Interviewer: The target is the HigA family addiction module antidote protein from Cellulomonas: MDETLYPPVHPGEILRDEFLTPLGISAYRLAQATGLSQTHLGQILRGRRSITPHAALRLSKALGLSERYWLTAQNGYDIEVERSRDAAALAEVTVLVGAA

The starting minibinder is: SEEKKERIRRILREIRRRVLRKKLKAIRKGIKEDPDLLVRLHAAFLEIERYIKKNADEEVEKILKKLKKAKDLTLEEIDEGFEKILEIIKKRQ

The predicted pose of the binder on its target:
């Protein structure tokens, strides 16, 4: 794999770098606010665990975001991973609605 | 050079802070931003940051300076600028 191809941005990176760090919110404080365990959040923050709907709704509410925010981020990550993994097979998919 | 890389990173940080302020202002007003737009912006910050840590790219710097210089850009306009940067990055990988 070409080293210049970066993996897609995991939602845990967004949570850490766009929310917790700049807002000065610790993982401990976030765990308290959301009811998610520090272990669960730690795994998300390190990119080792997906954000489920359960976690997503709690994170969105705690951070003042639309309830769809974290699921959108997770879906974006999952789509990019799948596209990278399966590009050739996706190219073989027949378009049933469209010009071709 | 390391000095040029740091200058470019500083410009990105300033744009990042502006986006954060806009986001917090919207939250205070009870406005929920489009999650697709906001996620895309946040992902772009991280992708661009990864690139400029390793590369002192003049074309990327030029676009970032333009975004920094412009007053009162919407999140959509910032996103459009970032998409151009991501296309440049993609071409050079």
């Amino acid at each position: 794999m070409d080293e210049t191809l970066y993996p897609p941005v995991h939602p845990g990176e967004i949570l850490r770098d766009e929310f917790l760090t700049p807002l000065g919110i610790s993982a401990y404080r976030l765990a308290q606010a959301t009811g998610l365990s520090q272990t669960h959040l730690g795994q998300i923050l390190r990119g080792r665990r997906s954000i489920t709907p359960h976690a997503a709704l709690r994170l969105s509410k705690a951070l003042g975001l639309s309830e769809r925010y974290w699921l959108t981020a997770q879906n974006g990550y999952d789509i990019e991973v799948e596209r990278s993994r399966d590009a050739a097979a996706l190219a073989e998919v027949t378009v049933l609605v469209g010009a071709a | 050079s390391e000095e040029k890389k740091e200058r470019i990173r500083r410009i990105l940080r300033e744009i990042r802070r502006r986006v954060l302020r806009k986001k917090l202002k919207a939250i205070r007003k009870g406005i929920k931003e489009d999650p697709d737009l906001l996620v895309r912006l946040h992902a772009a910050f991280l992708e661009i940051e990864r690139y400029i840590k390793k590369n002192a790219d003049e074309e990327v710097e030029k676009i970032l300076k333009k975004l920094k210089k412009a007053k009162d850009l919407t999140l959509e306009e910032i996103d459009e600028g970032f998409e151009k940067i991501l296309e440049i990055i993609k071409k050079r990988q």

Designer: All structures and binding effects here are computed, not measured.

Interviewer: The binder's L20, in helix 1, grazes target P22 and L23. Would L20W tighten or loosen the predicted grip?

Designer: Loosen it, by a lot. The tryptophan lies against target E18, F19, P22 and L23, while binder K23 loses its hydrogen bond to the E18 backbone. The large ring may crowd this patch despite touching more of it.

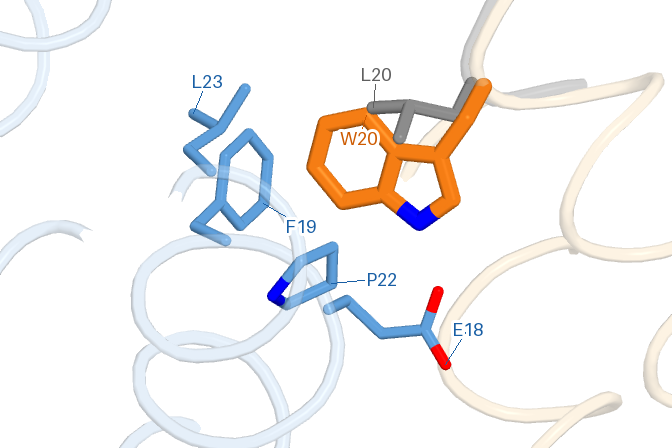
L20W beside target E18, F19, P22 and L23, with the old side chain gray, the new one orange and target residues blue. The close-ups each come from a single predicted structure, whose polar contacts are dashed; the text follows the consensus of the predictions, so the two can differ.

Interviewer: In helix 2, binder V39 rests on target Y69, T72 and A73. Is my colleague right to expect V39A to bind more poorly than the running best?

Designer: Yes, predicted binding is far weaker. Alanine still meets Y69 and A73 but no longer reaches T72. Valine's branched side chain probably fills a space that a lone methyl group leaves partly empty.

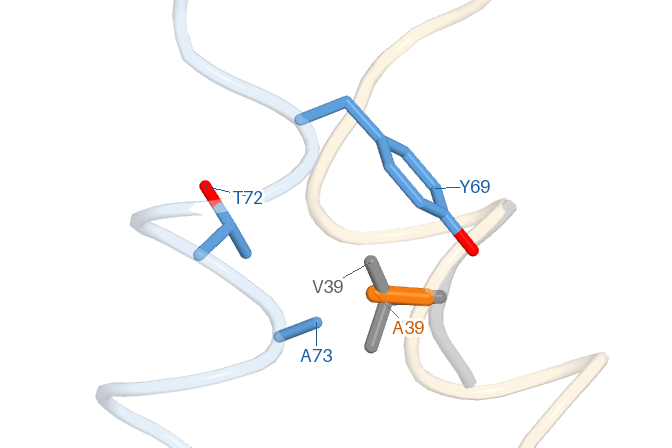
V39A with target Y69, T72 and A73.

Interviewer: Binder K23, in helix 1, leans on target F19 and hydrogen bonds to the backbone of target E18. Is K23R a gain, a loss or neutral?

Designer: Neutral, by prediction. Arginine keeps the F19 contact and drops the hydrogen bond, which suggests that the bond contributes little. Lysine stays.

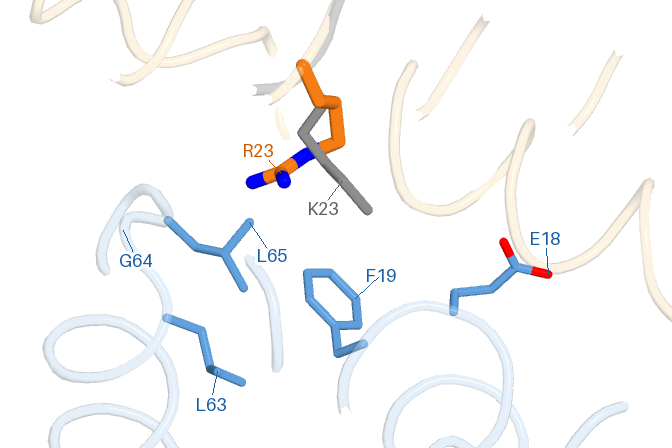
K23R with target E18, F19, L63, G64 and L65.

Interviewer: Binder R50, in helix 2, touches target Y6, hydrogen bonds to the P7 backbone and forms a salt bridge with E13. Would R50F strengthen or weaken the hold?

Designer: Weaken it greatly, the model predicts. The binder takes a different pose, with phenylalanine against target R83. An uncharged ring can supply neither of arginine's polar interactions, which probably help set the binder's position.

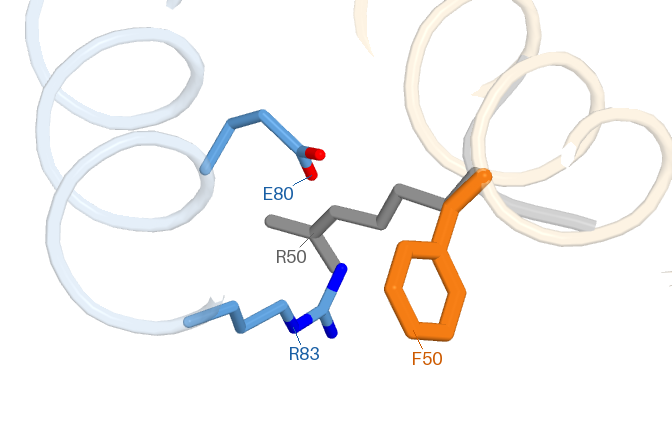
R50F with target E80 and R83, the old binder laid onto the new pose.

Interviewer: Binder F45, also in helix 2, lies against target E18. My colleague expects weaker binding from F45P. Do you agree?

Designer: Yes, that is the prediction. Proline only skims E18. Binder H42 loses its contact with target I14 and its hydrogen bond to target Y69, bonding to E18 instead, while binder L20 and L46 pick up target P22 and E18, respectively. Proline lacks the backbone hydrogen a helix needs, so local distortion is a plausible cause.

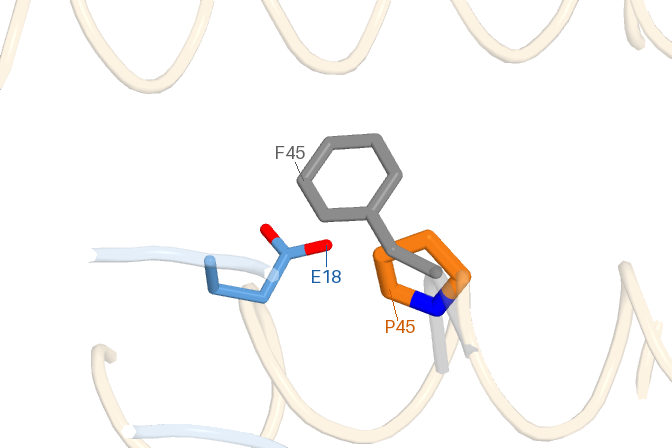
F45P with target E18.

Interviewer: Binder K32, in the loop between the helices, sits against target L65 and S66. How would you label K32R: gain, loss or neutral?

Designer: A predicted loss. Arginine retains those neighbors, adds target G64 and hydrogen bonds to the L65 backbone, so the contacts don't explain the decline. The starting design remains the running best.

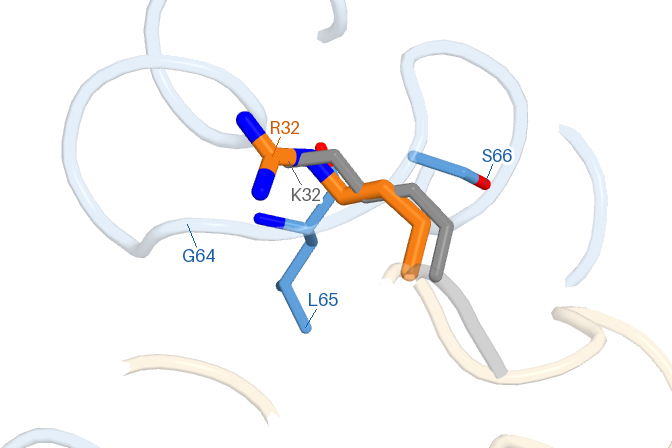
K32R with target G64, L65 and S66.

Interviewer: Binder A43, in helix 2, touches target V9. Would A43V tighten or loosen the grip?

Designer: Tighten it, according to the prediction, so this variant becomes the running best. Valine meets the same V9, and binder K23 slips off target F19. A modestly larger hydrophobic side chain probably fits more snugly against V9, improving an existing contact without needing a new partner.

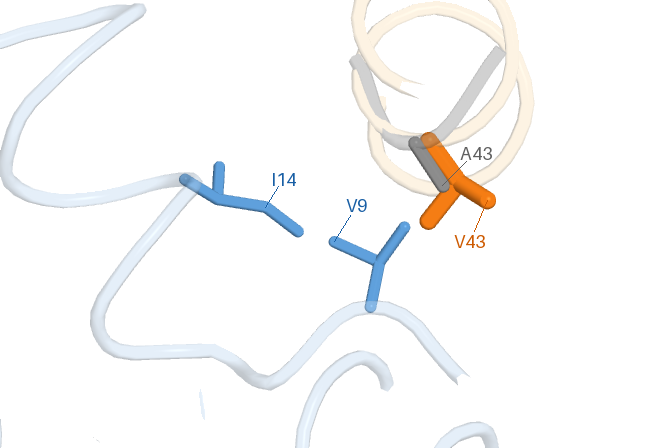
A43V with target V9 and I14.

Interviewer: With V43 carried forward, binder K32 still contacts target L65 and S66. Is K32L expected to bind more poorly, as my colleague thinks?

Designer: Yes, modelled binding falls. Leucine touches the same residues, leaving no obvious explanation in the contacts. Since arginine also does worse, neither positive charge nor a greasy side chain alone seems enough to replace lysine.

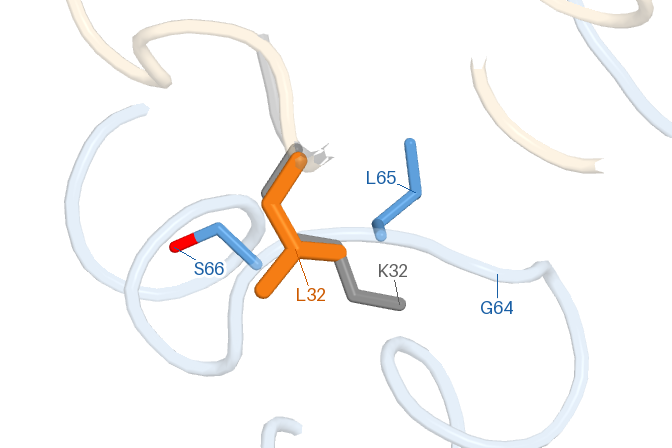
K32L with target G64, L65 and S66.

Interviewer: Binder K23 now has just its hydrogen bond to the backbone of target E18. Is the charge reversal K23E a gain, a loss or neutral?

Designer: Neutral in the model, and it is not kept. Glutamate gives up the bond and only brushes target F19. Elsewhere, binder L20 settles onto target P22 and L23, binder K32 bonds to the target's G64 backbone, and binder L46 leaves target D17. Charge at position 23 appears to matter little.

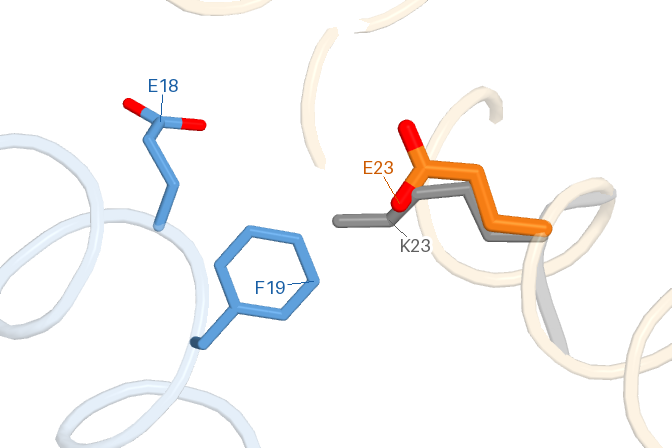
K23E with target E18 and F19.

Interviewer: Binder K54, at the end of helix 2, has no consistent contact with the target. Would K54V make the hold firmer or looser?

Designer: Likely neither, as computed binding is about the same. Valine makes only a glancing contact with target Y6, probably too little to matter. The running best is unchanged.

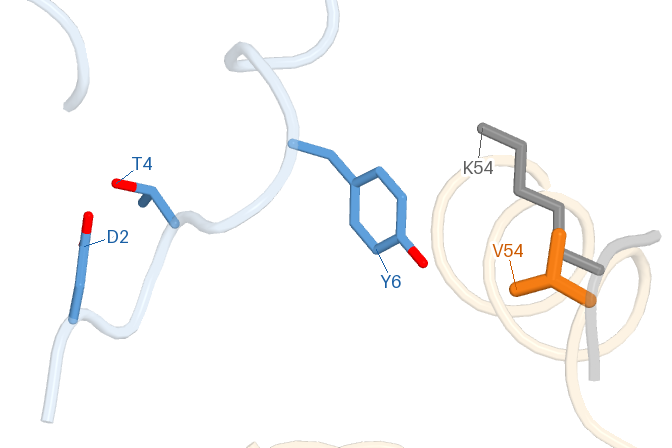
K54V with target D2, T4 and Y6.

Interviewer: Binder V43 rests on target V9. My colleague expects V43M to bind less well than the running best. What is your opinion?

Designer: The prediction agrees, and the drop is large. Methionine reaches past V9 to target I14 and A73, and binder K23 regains target F19. Since valine beats both alanine and methionine, I infer a space of limited size, which a long side chain overfills.

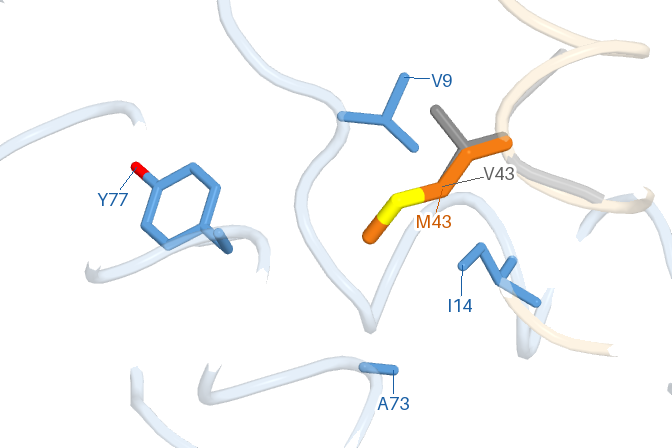
V43M with target V9, I14, A73 and Y77.

Interviewer: Binder R16, in helix 1, forms a salt bridge with target E18. Label R16W as gain, loss or neutral.

Designer: A large predicted loss. The binder sits differently on the target, with tryptophan just grazing target Y69. The missing charge pair may have helped hold the original pose, though the ring's bulk could also be responsible.

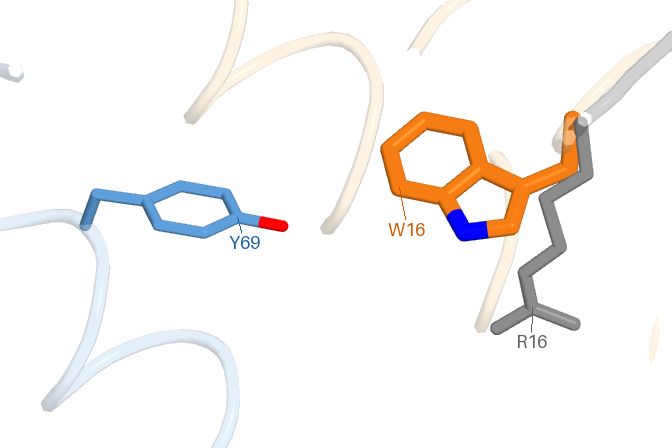
R16W with target Y69, the old binder laid onto the new pose.

Interviewer: Binder L46, in helix 2, nestles among target V9, E13, I14 and D17. Would L46V tighten or loosen the grip?

Designer: Loosen it, by prediction. Valine keeps V9 and E13 but falls short of I14 and D17. New contacts from binder R16 to target E18 and binder L20 to target L23 don't make up the difference. Leucine's extra length seems necessary to span this patch.

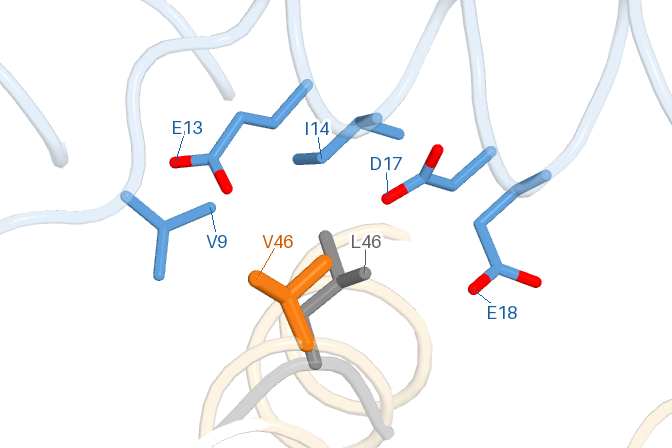
L46V with target V9, E13, I14, D17 and E18.

Interviewer: The binder's loop residue E33 lightly brushes target S66. Is my colleague right to predict poorer binding for E33H?

Designer: No, computed binding is comparable. Histidine has the same faint contact with S66, so neither side chain seems to contribute much in this arrangement. Glutamate stays.

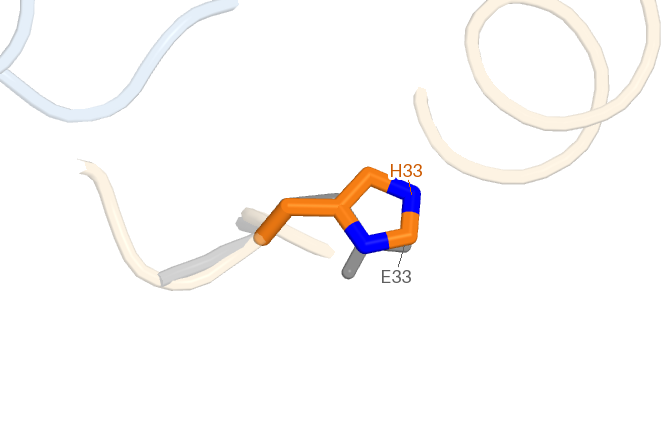
E33H, with no target residue close enough to be drawn.

Interviewer: In the running best, binder R50 bonds to the backbone of target P7 and pairs with target E13. Is R50W a gain, a loss or neutral?

Designer: A heavy loss in predicted binding. The pose changes, and tryptophan ends up against target E80 and R83. Both aromatic substitutions displace the binder, which supports the idea that arginine's charge and hydrogen bonding anchor it.

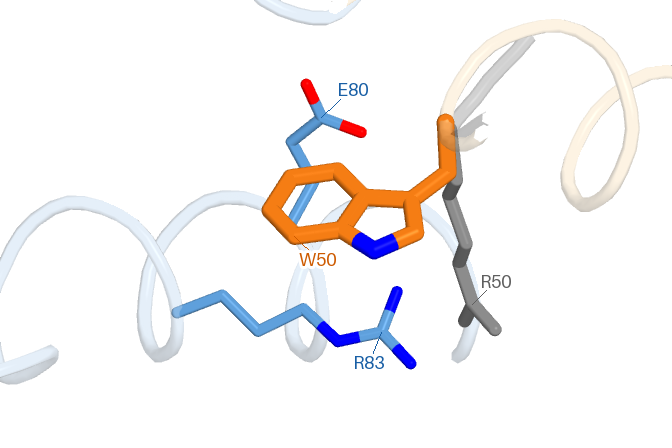
R50W with target E80 and R83, the old binder laid onto the new pose.

Interviewer: Binder F45 still lies against target E18. Would F45M strengthen or weaken the hold?

Designer: Strengthen it, the model predicts, and M45 joins V43 in the running best. Methionine hardly meets E18, so added contact isn't the explanation. It may suit the helix better than a rigid ring does. That would fit proline, which has similarly faint contact but disrupts helices, going the other way.

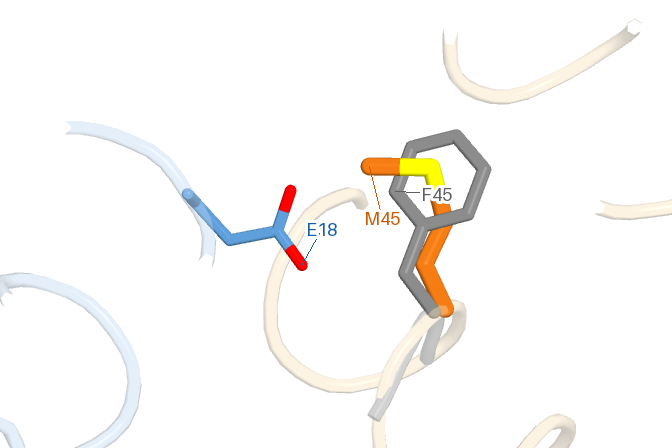
F45M with target E18.

Interviewer: Binder D36, near the start of helix 2, only just reaches target T72. My colleague expects D36E to bind more poorly. Is that so?

Designer: No, it is predicted to bind more strongly and becomes the running best. Glutamate, with the same charge and an extra carbon, rests against T72. Binder E33 also gains contact with target L65 and a hydrogen bond to the S66 backbone, and binder K23 returns to target F19. The benefit may come from the longer reach, a better seated loop, or both.

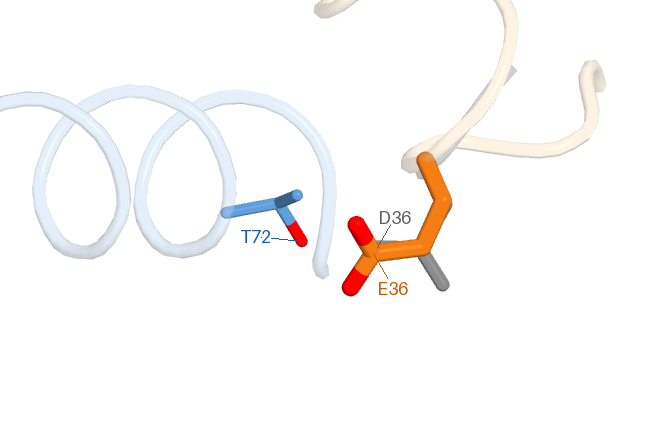
D36E with target T72.

Interviewer: Binder N55, in the loop after helix 2, skims target Y6. Would you call N55Q a gain, a loss or neutral?

Designer: A predicted loss. Glutamine finds no lasting contact, and binder E33 loses its contact with target L65 and its hydrogen bonds to the backbone and side chain of target S66. A subtle shift across the interface may be responsible, though how it reaches E33 is unclear. Asparagine stays.

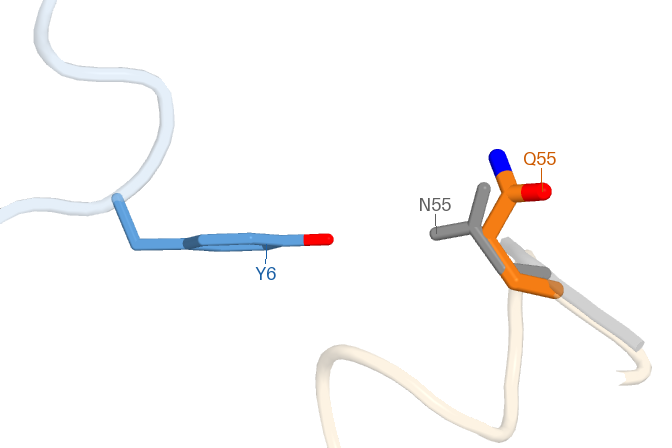
N55Q with target Y6.

Interviewer: Binder K54 now grazes target L5 and Y6. Would K54R tighten or loosen the grip?

Designer: Probably neither, since predicted binding is much the same, and the substitution is not kept. Arginine makes only light contact with Y6. As valine is also tolerated, this looks like a permissive position at the rim.

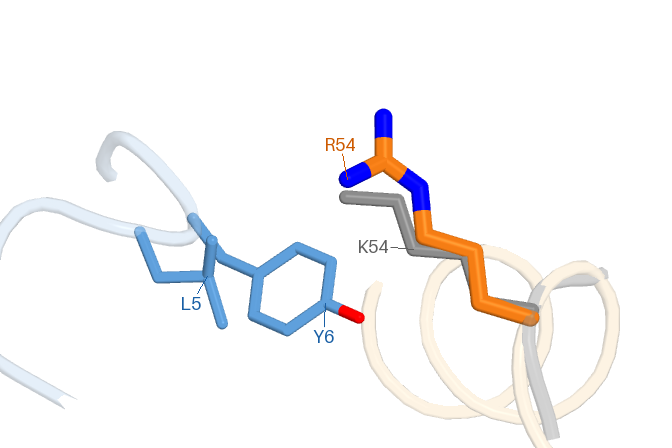
K54R with target L5 and Y6.

Interviewer: Which design is best overall?

Designer: The one carrying D36E, A43V and F45M. It is predicted to bind far better than the start, and its interface is modelled with confidence. Its sequence is: SEEKKERIRRILREIRRRVLRKKLKAIRKGIKEDPELLVRLHVAMLEIERYIKKNADEEVEKILKKLKKAKDLTLEEIDEGFEKILEIIKKRQ

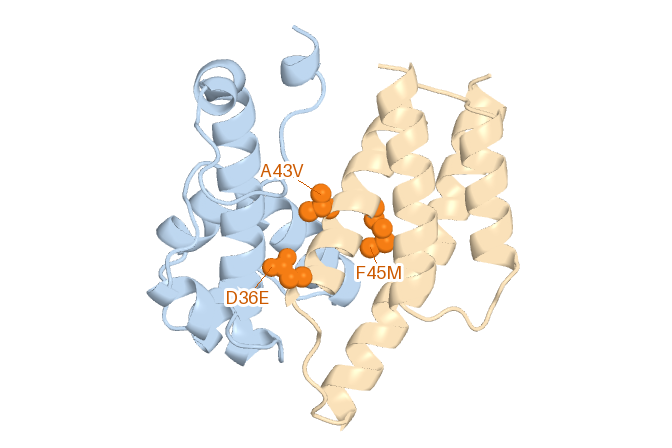
The whole final complex, with the target pale blue, the binder pale orange and the side chains changed by D36E, A43V and F45M as orange spheres.

Interviewer: What does this target want from a binder?

Designer: The predictions favor a helix 2 with closely sized hydrophobic side chains: valine at 39 against target Y69, T72 and A73, valine at 43 against target V9, and leucine at 46 reaching target I14 and D17. Among them, binder H42 touches target I14, E18 and F19 and hydrogen bonds to Y69, though no variant tests it directly.

Around that core, they favor arginines at binder positions 16 and 50, paired with target E18 and E13, respectively. They also prefer glutamate at 36 to reach target T72, with the binder's K32 and E33 lying along target L65 and S66. Methionine at 45 and asparagine at 55 are preferred for less evident reasons, while binder positions 23 and 54 tolerate the substitutions tried.

On the binder, the predictions argue against replacing those arginines with aromatic rings, shortening V39 or L46, putting tryptophan at 20 or methionine at 43, swapping K32 for arginine or leucine, and placing proline in the middle of helix 2. Several variants touch more of the target yet are predicted to bind worse, so a side chain's fit appears to matter more than how much it touches.